# Shaping an antibody Fv against a histidine phosphatase family protein

The target, a histidine phosphatase family protein from Lactobacillaceae: MTISLYFVRHGQTYLNKYHRIQGVIDSPLTDKGIADAVSAGKRLSQIKFDAAYSSDTSRAIKTGRLILQENPSDLTAPIPVAGFRELNFGYYEGEDDVKTWHTIGGPIGINSFHGLIAEFGISKAEDMIAAADPYKDAESGETFWKRLKPAIDDVVAKA

The starting Fv: VH: QVQLVQSGAEVKKPGASVKVSCKASGYTFTDHNINWVRQAPGQGLEWIGVIGVLFGQIWLDQKFKDRVTITVDKSTSTAYMELSSLRSEDTAVYYCARGFQSPYNKNYWGQGTLVTVSS VL: EIVLTQSPATLSLSPGERATLSCRASESEEELLFVFRNWFQQKPGQPPKLLIHATSKLLSGVPSRFSGSGSGTDFTLTISSLEPEDFAVYFCQQISTDTVTFGGGTKVEIK

Here is the predicted structure of the unmutated complex.
């Protein structure tokens, strides 16, 4: 038995457009974000989906609706899954992206998320965000995986 | 050619303040952090703190937290470190330095500024 | 507080001999979120010069006779065959989270 998984990133939001941190907070899709989601739906229109899932953020749900609108399936919306949320950035939610990475990586001279990941890997980079949060609201790499792993397993088990 | 050129030697009395400058050239000043380190005569190196030049973020060793002010002037590509309430044990050579790590940032040091605190 | 203890304080050797300099951290590298452990050389009247980054990575232009190793609490600098220009003071350094720490130094002097 073979399962085909198709992963699609949500369309551009206004926080993306203005280079602001967006994890658990949300913003509307831009016109470009809507257009790109529709275009992705058209590219996937030759595949009839049996199921669709998204995070429970409005940006992910709307992107999923726009993709499914172009799909031959009778699905009209993805099933929201809280475990699929992007990382919770805690204190840094809504903050300027460039400034955030200068704050977190500044002591060691690595001033971008990509640079932190390249040096330490994704899980350790997530731990650095959590460690830098003065209020300890951000997710660690461990906390993130603890919610993500069961969510993935549940989706796979239902296929 | 990257250079960090520091202000000249200073003699101060206890209780005074000193402000050391560090003028950078040969690179984009906002791309790199500036560290401050001191070395008392015949002693080892002691980290004071670091400033992220682009946004002005500062991290200080707790030993200096209440007496050190680190600033930058982007228009002149110059970093400053001010140490207040000077004591005789603050007699040291004060260095500015860029990049303690490699391969991501080449390490450069200023020539050092001798600060002598005597009554 | 993180402390780096260097030993020996002084190492008296002749050119051509092998030098081994030790640094011990108060915390194991596995107990830290992240750490860089570096080695600097300093000659009289000069600022320090970075030789080794991240325990074992030689900077460009540093002779291959220099090497670094270590894990846990202990890391070392080795000079396989001392040259006249290698007689200097050597400092270990650790960079973690928001703190930079230097060791007390090891003077490598001519016997």
């Amino acid at each position: 038995m073979t399962i085909s998984l198709y992963f699609v990133r949500h369309g551009q939001t206004y926080l993306n457009k203005y280079h602001r941190i967006q994890g658990v907070i949300d913003s509307p899709l831009t016109d470009k974000g809507i257009a790109d989601a529709v275009s992705a739906g058209k590219r996937l229109s030759q595949i009839k989906f049996d199921a669709a899932y998204s995070s429970d953020t409005s940006r992910a749900i709307k992107t999923g609706r726009l993709i499914l609108q172009e799909n031959p399936s009778d699905l009209t919306a993805p099933i929201p899954v809280a475990g699929f949320r992007e990382l919770n950035f805690g204190y840094y939610e809504g903050e300027d992206d460039v400034k955030t990475w200068h704050t977190i990586g500044g002591p060691i001279g690595i001033n971008s998320f990509h640079g932190l990941i390249a040096e330490f890997g994704i899980s350790k980079a997530e731990d650095m965000i959590a460690a830098a949060d003065p209020y300890k609201d951000a997710e660690s790499g461990e906390t993130f995986w603890k919610r993500l792993k069961p969510a993935i397993d549940d989706v796979v088990a239902k296929a | 050619q990257v250079q960090l050129v520091q202000s000249g030697a200073e003699v101060k009395k206890p209780g005074a303040s000193v402000k050391v400058s560090c003028k950078a050239s040969g690179y984009t000043f906002t791309d790199h952090n500036i560290n401050w380190v001191r070395q008392a005569p015949g002693q080892g190196l002691e980290w004071i703190g670091v400033i992220g030049v682009l946004f002005g973020q500062i991290w200080l060793d707790q030993k200096f937290k209440d007496r050190v002010t680190i600033t930058v002037d982007k228009s002149t590509s110059t970093a400053y470190m001010e140490l207040s309430s000077l004591r005789s044990e603050d007699t040291a050579v004060y260095y500015c330095a860029r990049g303690f790590q490699s391969p991501y940032n080449k390490n450069y040091w200023g020539q050092g500024t001798l600060v002598t605190v005597s009554s | 507080e993180i402390v780096l203890t260097q030993s020996p304080a002084t190492l008296s050797l002749s050119p051509g001999e092998r030098a081994t300099l030790s640094c011990r951290a108060s915390e194991s590298e596995e107990e830290l979120l992240f750490v860089f452990r570096n080695w600097f050389q300093q000659k009289p009247g000069q600022p320090p010069k970075l030789l080794i980054h991240a325990t074992s990575k030689l900077l460009s232009g540093v002779p291959s006779r220099f090497s670094g190793s270590g894990s846990g609490t202990d890391f070392t600098l080795t000079i396989s065959s001392l040259e006249p220009e290698d007689f200097a003071v050597y400092f270990c350094q650790q960079i973690s989270t928001d703190t930079v720490t230097f060791g007390g130094g090891t003077k490598v002097e001519i016997k």

Numbering runs sequentially along each chain. Binder residues carry VH or VL, and all others belong to the target.

The site spans two helical stretches and the G106–N111 loop. VH meets V98, K99, H102 and T103, VL meets the E119–M128 stretch, and both reach the loop. Every structure and change in binding here is computed, not measured.

## 1. VH Q57Y

VH Q57, in CDR-H2, rests against H102 and hydrogen-bonds to T103. Does tyrosine make a stronger binder?

No, it is predicted to be far weaker, so the starting design remains the current lead. No reliable pose emerges. The rigid ring may be too bulky beside this helix.

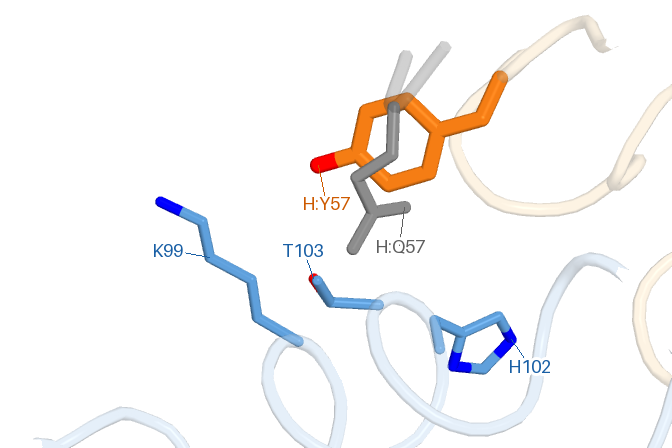
VH Q57Y near K99, H102 and T103, with the old side chain gray, the new one orange and target residues blue. In every panel, a dashed line is a polar contact in that particular model; a bond that most other predictions lack is treated as absent in the text.

## 2. VH F55E

VH F55, also in CDR-H2, lies against V98, K99 and H102. Should we consider glutamate a downgrade?

Yes, a large predicted downgrade, with no dependable pose. The ring probably covers nonpolar surface where a carboxylate would be costly to bury, even near a lysine.

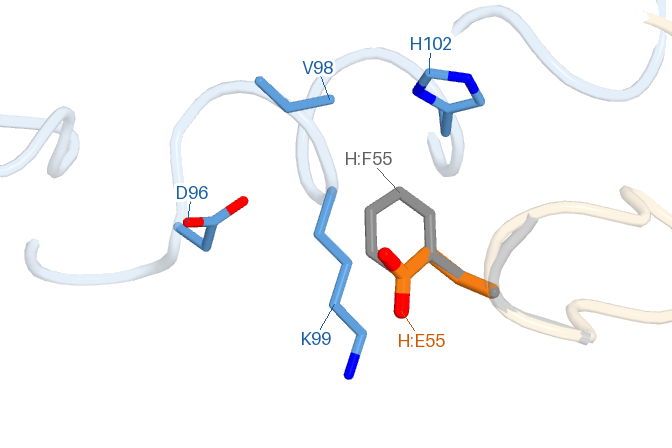
VH F55E, laid onto the earlier design's pose, near D96, V98, K99 and H102.

## 3. VL I95M

VL I95, in CDR-L3, presses on I108. Is it true that methionine would impair recognition?

Not true: predicted recognition improves, and this becomes the current lead. Methionine keeps the I108 contact. VL F34 trades I108 for K124 and D127, VL L33 leaves D127 and M128, and VL K57 gains a salt bridge to E119. The flexible, unbranched side chain may let VL settle more favorably.

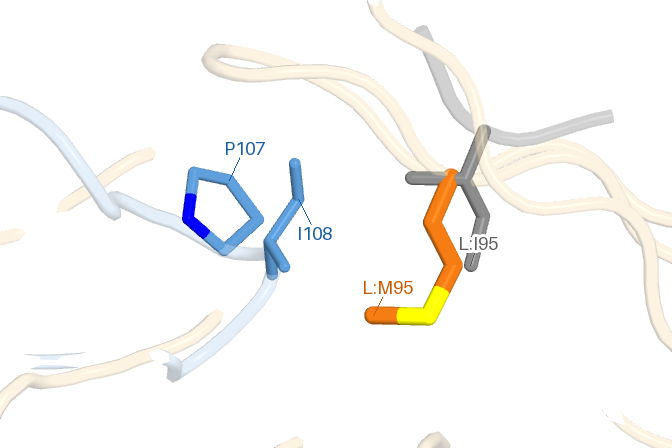
VL I95M beside P107 and I108.

## 4. VL T97S

VL T97, in CDR-L3, grazes I104, G106, P107, I108 and M128. How should we rate serine here?

Harmful, by prediction. Serine skims only P107 and I108. VH N105 gains a backbone hydrogen bond to G109 and VL L33 reaches A131, but VL F34 loses K124 and D127, and VL F36 loses I108. The smaller side chain may give neighboring loops less support.

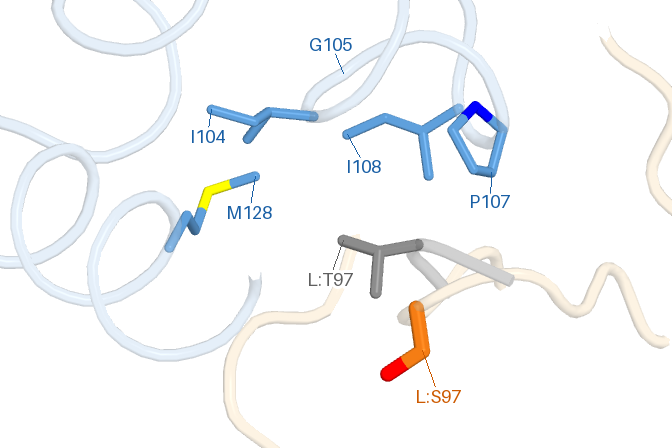
VL T97S among I104, G105, P107, I108 and M128.

## 5. VL T99K

VL T99, in CDR-L3, only brushes P107. Does lysine weaken binding?

No, predicted binding looks unaffected, and the current lead stays. Lysine brushes the same proline, its charge probably left in solvent.

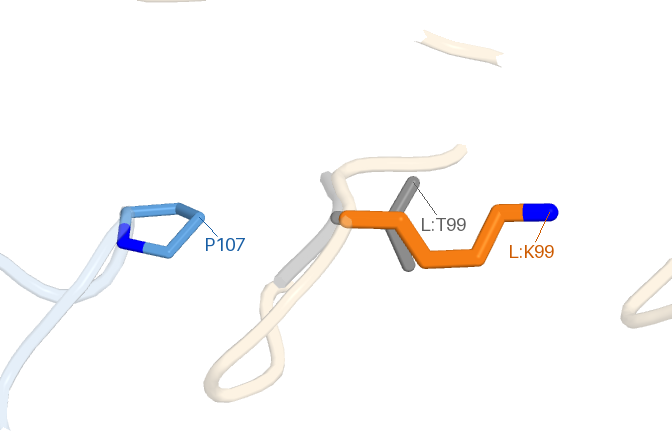
VL T99K near P107.

## 6. VH L54W + VL L32R + VL D98N

VH L54 leans on H102, VL L32 has no lasting target contact, and VL D98 skims P107. Can this variant out-bind the current lead?

No, it is predicted to fall short. Tryptophan hardly reaches H102, while arginine and asparagine add no contacts. Looser packing on H102 is a plausible cause, but we cannot separate the three mutations.

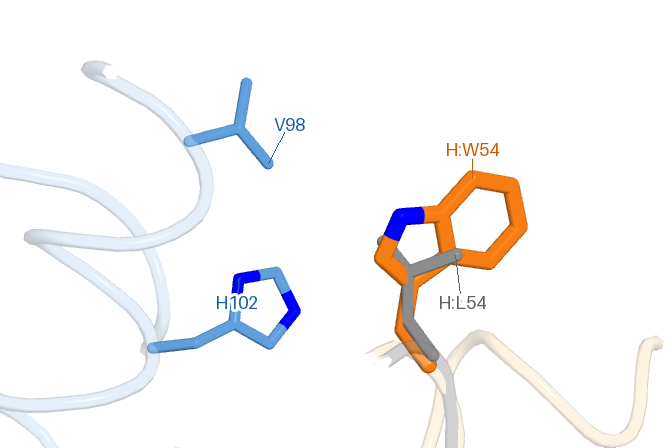
VH L54W beside V98 and H102.

## 7. VL D98F

VL D98, in CDR-L3, makes only that glancing contact with P107. Does phenylalanine give a stronger binder?

No, the two are predicted to be equivalent, so aspartate stays. The ring grazes P107, A131 and A132, apparently burying too little to matter.

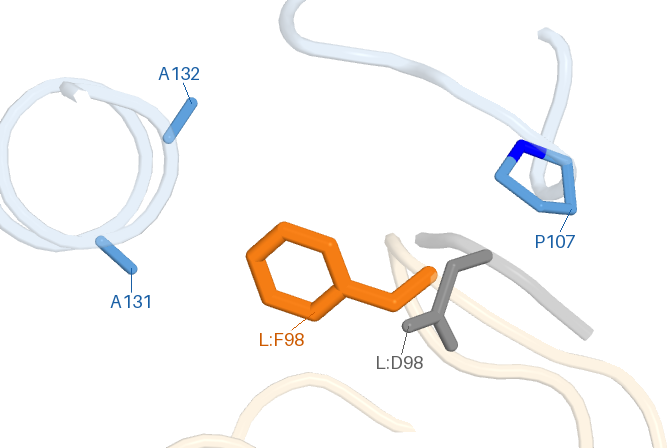
VL D98F near P107, A131 and A132.

## 8. VH G52D + VH Q57L + VH G99Q

VH G52, in CDR-H2, and VH G99, in CDR-H3, make no steady contact, while VH Q57 engages H102 and T103. Is this combination a downgrade?

No, it is a predicted upgrade, and all three mutations enter the current lead. Aspartate packs against H102 and hydrogen-bonds to it. Leucine gives up the T103 hydrogen bond but lies against both residues, glutamine brushes G109, and VH W59 regains T103. A polar partner for histidine beside nonpolar packing may suit this helix, though no single mutation can take the credit.

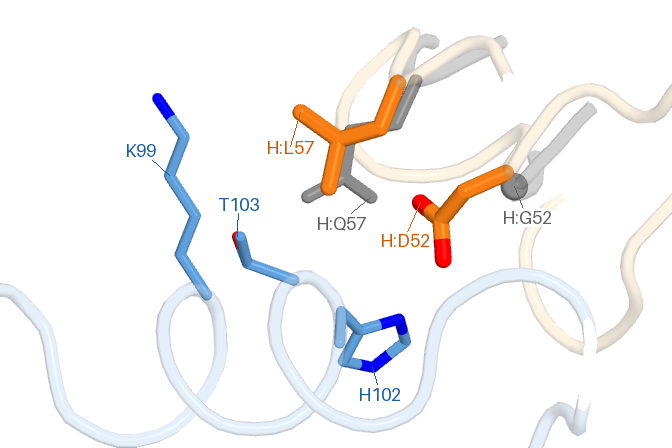
VH Q57L and VH G52D beside K99, H102 and T103.

## 9. VH Q101N

VH Q101, in CDR-H3, now only grazes G109. Would shortening it to asparagine impair recognition?

It would not: predicted recognition stays steady, and glutamine is kept. Asparagine skims I108 and I110, while VL F36 loses I108. Neither amide seems to anchor the loop in this design.

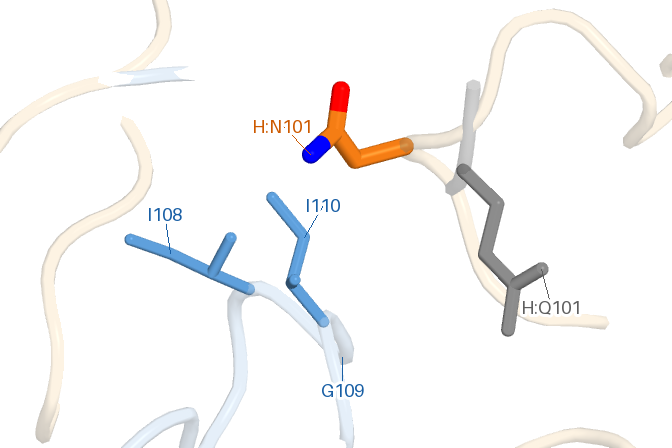
VH Q101N near I108, G109 and I110.

## 10. VL T97N

VL T97 lightly touches I104 through I108, plus M128. How does asparagine rate?

Most likely neutral for predicted binding, so threonine remains. Asparagine keeps most of those light contacts, dropping G105 and M128 and adding A131 and A132. Unlike serine, it may be large enough to fill the space.

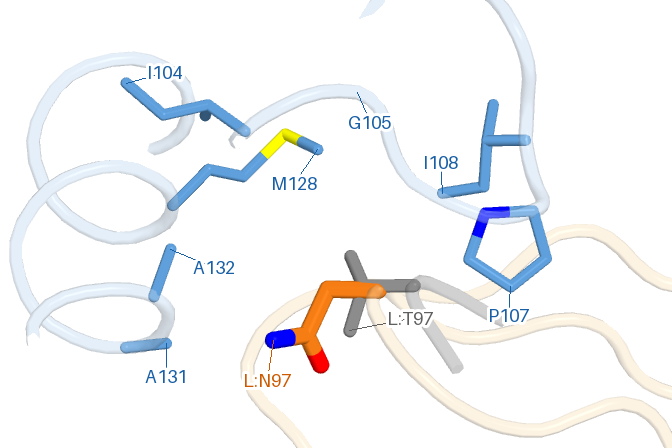
VL T97N among I104, G105, P107, I108, M128, A131 and A132.

## 11. VL F34L

VL F34, in CDR-L1, spreads across F120, K124, D127 and M128. Does leucine weaken binding?

No, modelled binding is about the same, and the current lead holds. Leucine merely grazes F120. The contacts do not explain why losing so much packing costs so little.

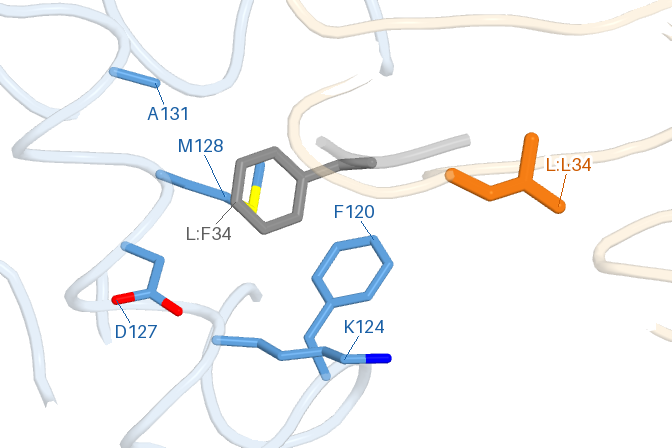
VL F34L near F120, K124, D127, M128 and A131.

## 12. VL L33I + VL F34M + VL T99I

VL L33 sits against A131, VL F34 covers its helical patch, and VL T99 skims P107. Can these mutations beat the current lead?

No, the prediction is a tie, and none is kept. VL I33 adds M128, VL M34 retains all but D127, and VL I99 still skims P107. One nonpolar surface seems to substitute for another.

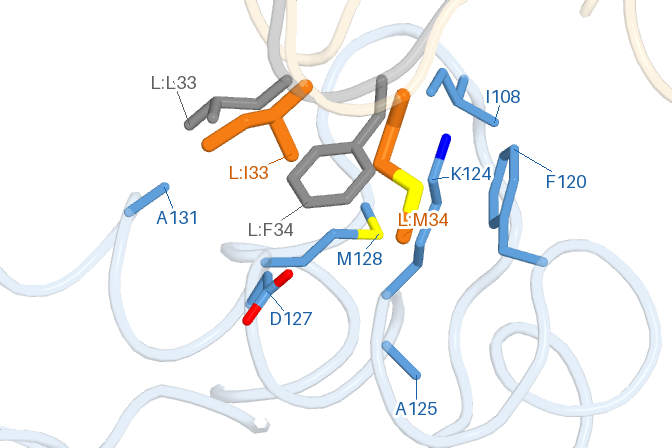
VL F34M and VL L33I near I108, F120, K124, D127, M128 and A131.

## 13. VH L57K + VL F34T + VL F36M

VH L57 contacts H102 and T103, and VL F34 spans F120, K124, D127 and M128. VL F36, in CDR-L1, meets I108, I110, E119 and F120. Is the triple variant a stronger binder?

No, it is predicted to be equivalent and is set aside. Lysine keeps only T103, threonine F120 and M128, and methionine E119, while VL T97 now packs against M128. These positions may be forgiving, or opposing effects may cancel.

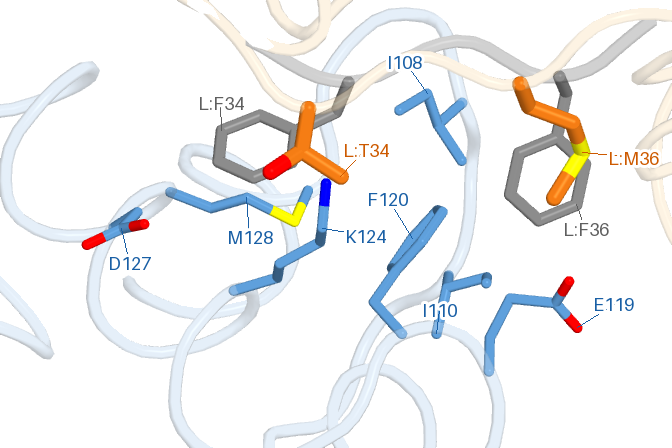
VL F34T and VL F36M near I108, I110, E119, F120, K124, D127 and M128.

## 14. VL F36I

VL F36 bridges I108 and I110 in the loop and E119 and F120 in the helix. Should we count isoleucine as a downgrade?

No, it is a predicted upgrade and becomes the current lead. Isoleucine keeps all but I110, and VH Q101 gains a hydrogen bond to the G109 backbone. A compact nonpolar side chain may let the target loop sit closer to CDR-H3.

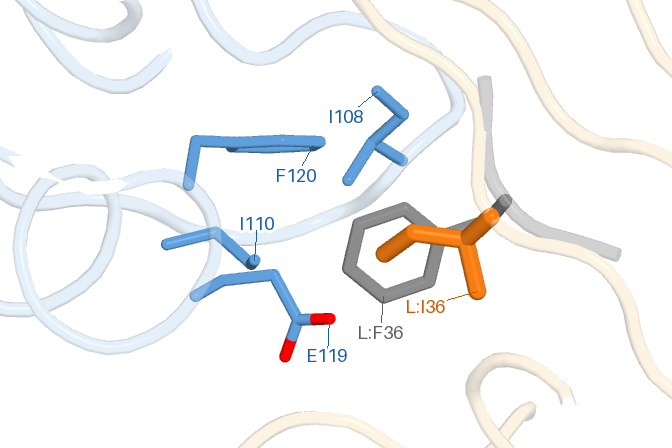
VL F36I among I108, I110, E119 and F120.

## What this target wants

The best design overall: VH: QVQLVQSGAEVKKPGASVKVSCKASGYTFTDHNINWVRQAPGQGLEWIGVIDVLFGLIWLDQKFKDRVTITVDKSTSTAYMELSSLRSEDTAVYYCARQFQSPYNKNYWGQGTLVTVSS VL: EIVLTQSPATLSLSPGERATLSCRASESEEELLFVIRNWFQQKPGQPPKLLIHATSKLLSGVPSRFSGSGSGTDFTLTISSLEPEDFAVYFCQQMSTDTVTFGGGTKVEIK

It carries VH G52D + Q57L + G99Q and VL F36I + I95M. It is predicted to bind far better than the start, with moderate confidence in the modelled interface.

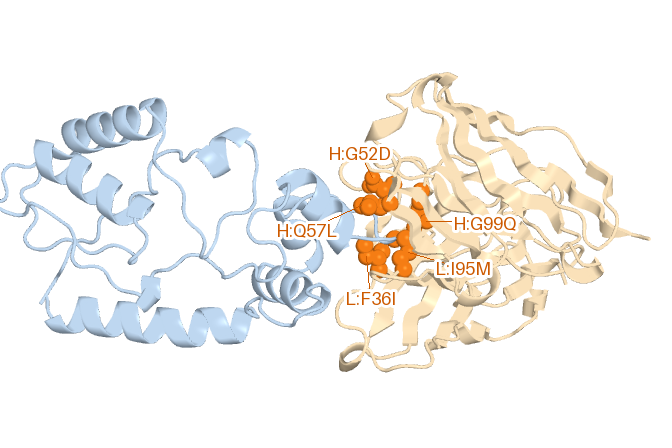
The final complex, target pale blue and binder pale orange, with side chains that differ from the start as orange spheres.

Around H102, the predictions favor nonpolar packing from VH L54, F55 and L57 beside a hydrogen-bonding VH D52, although D52 and L57 arrive together with VH Q99. VH W59 and V50 cover P107, and VH Q101 reaches the G109 backbone.

At I108, they favor aliphatic side chains: methionine at VL 95 and isoleucine at VL 36, with VL K57 pairing with nearby E119. VL 34 tolerates smaller side chains despite its broad contact, and the substitutions tried alone at VL 98 and 99 change little.

The predictions argue against glutamate at VH 55, tyrosine at VH 57 and serine at VL 97, and against combining VH L54W with VL L32R and D98N.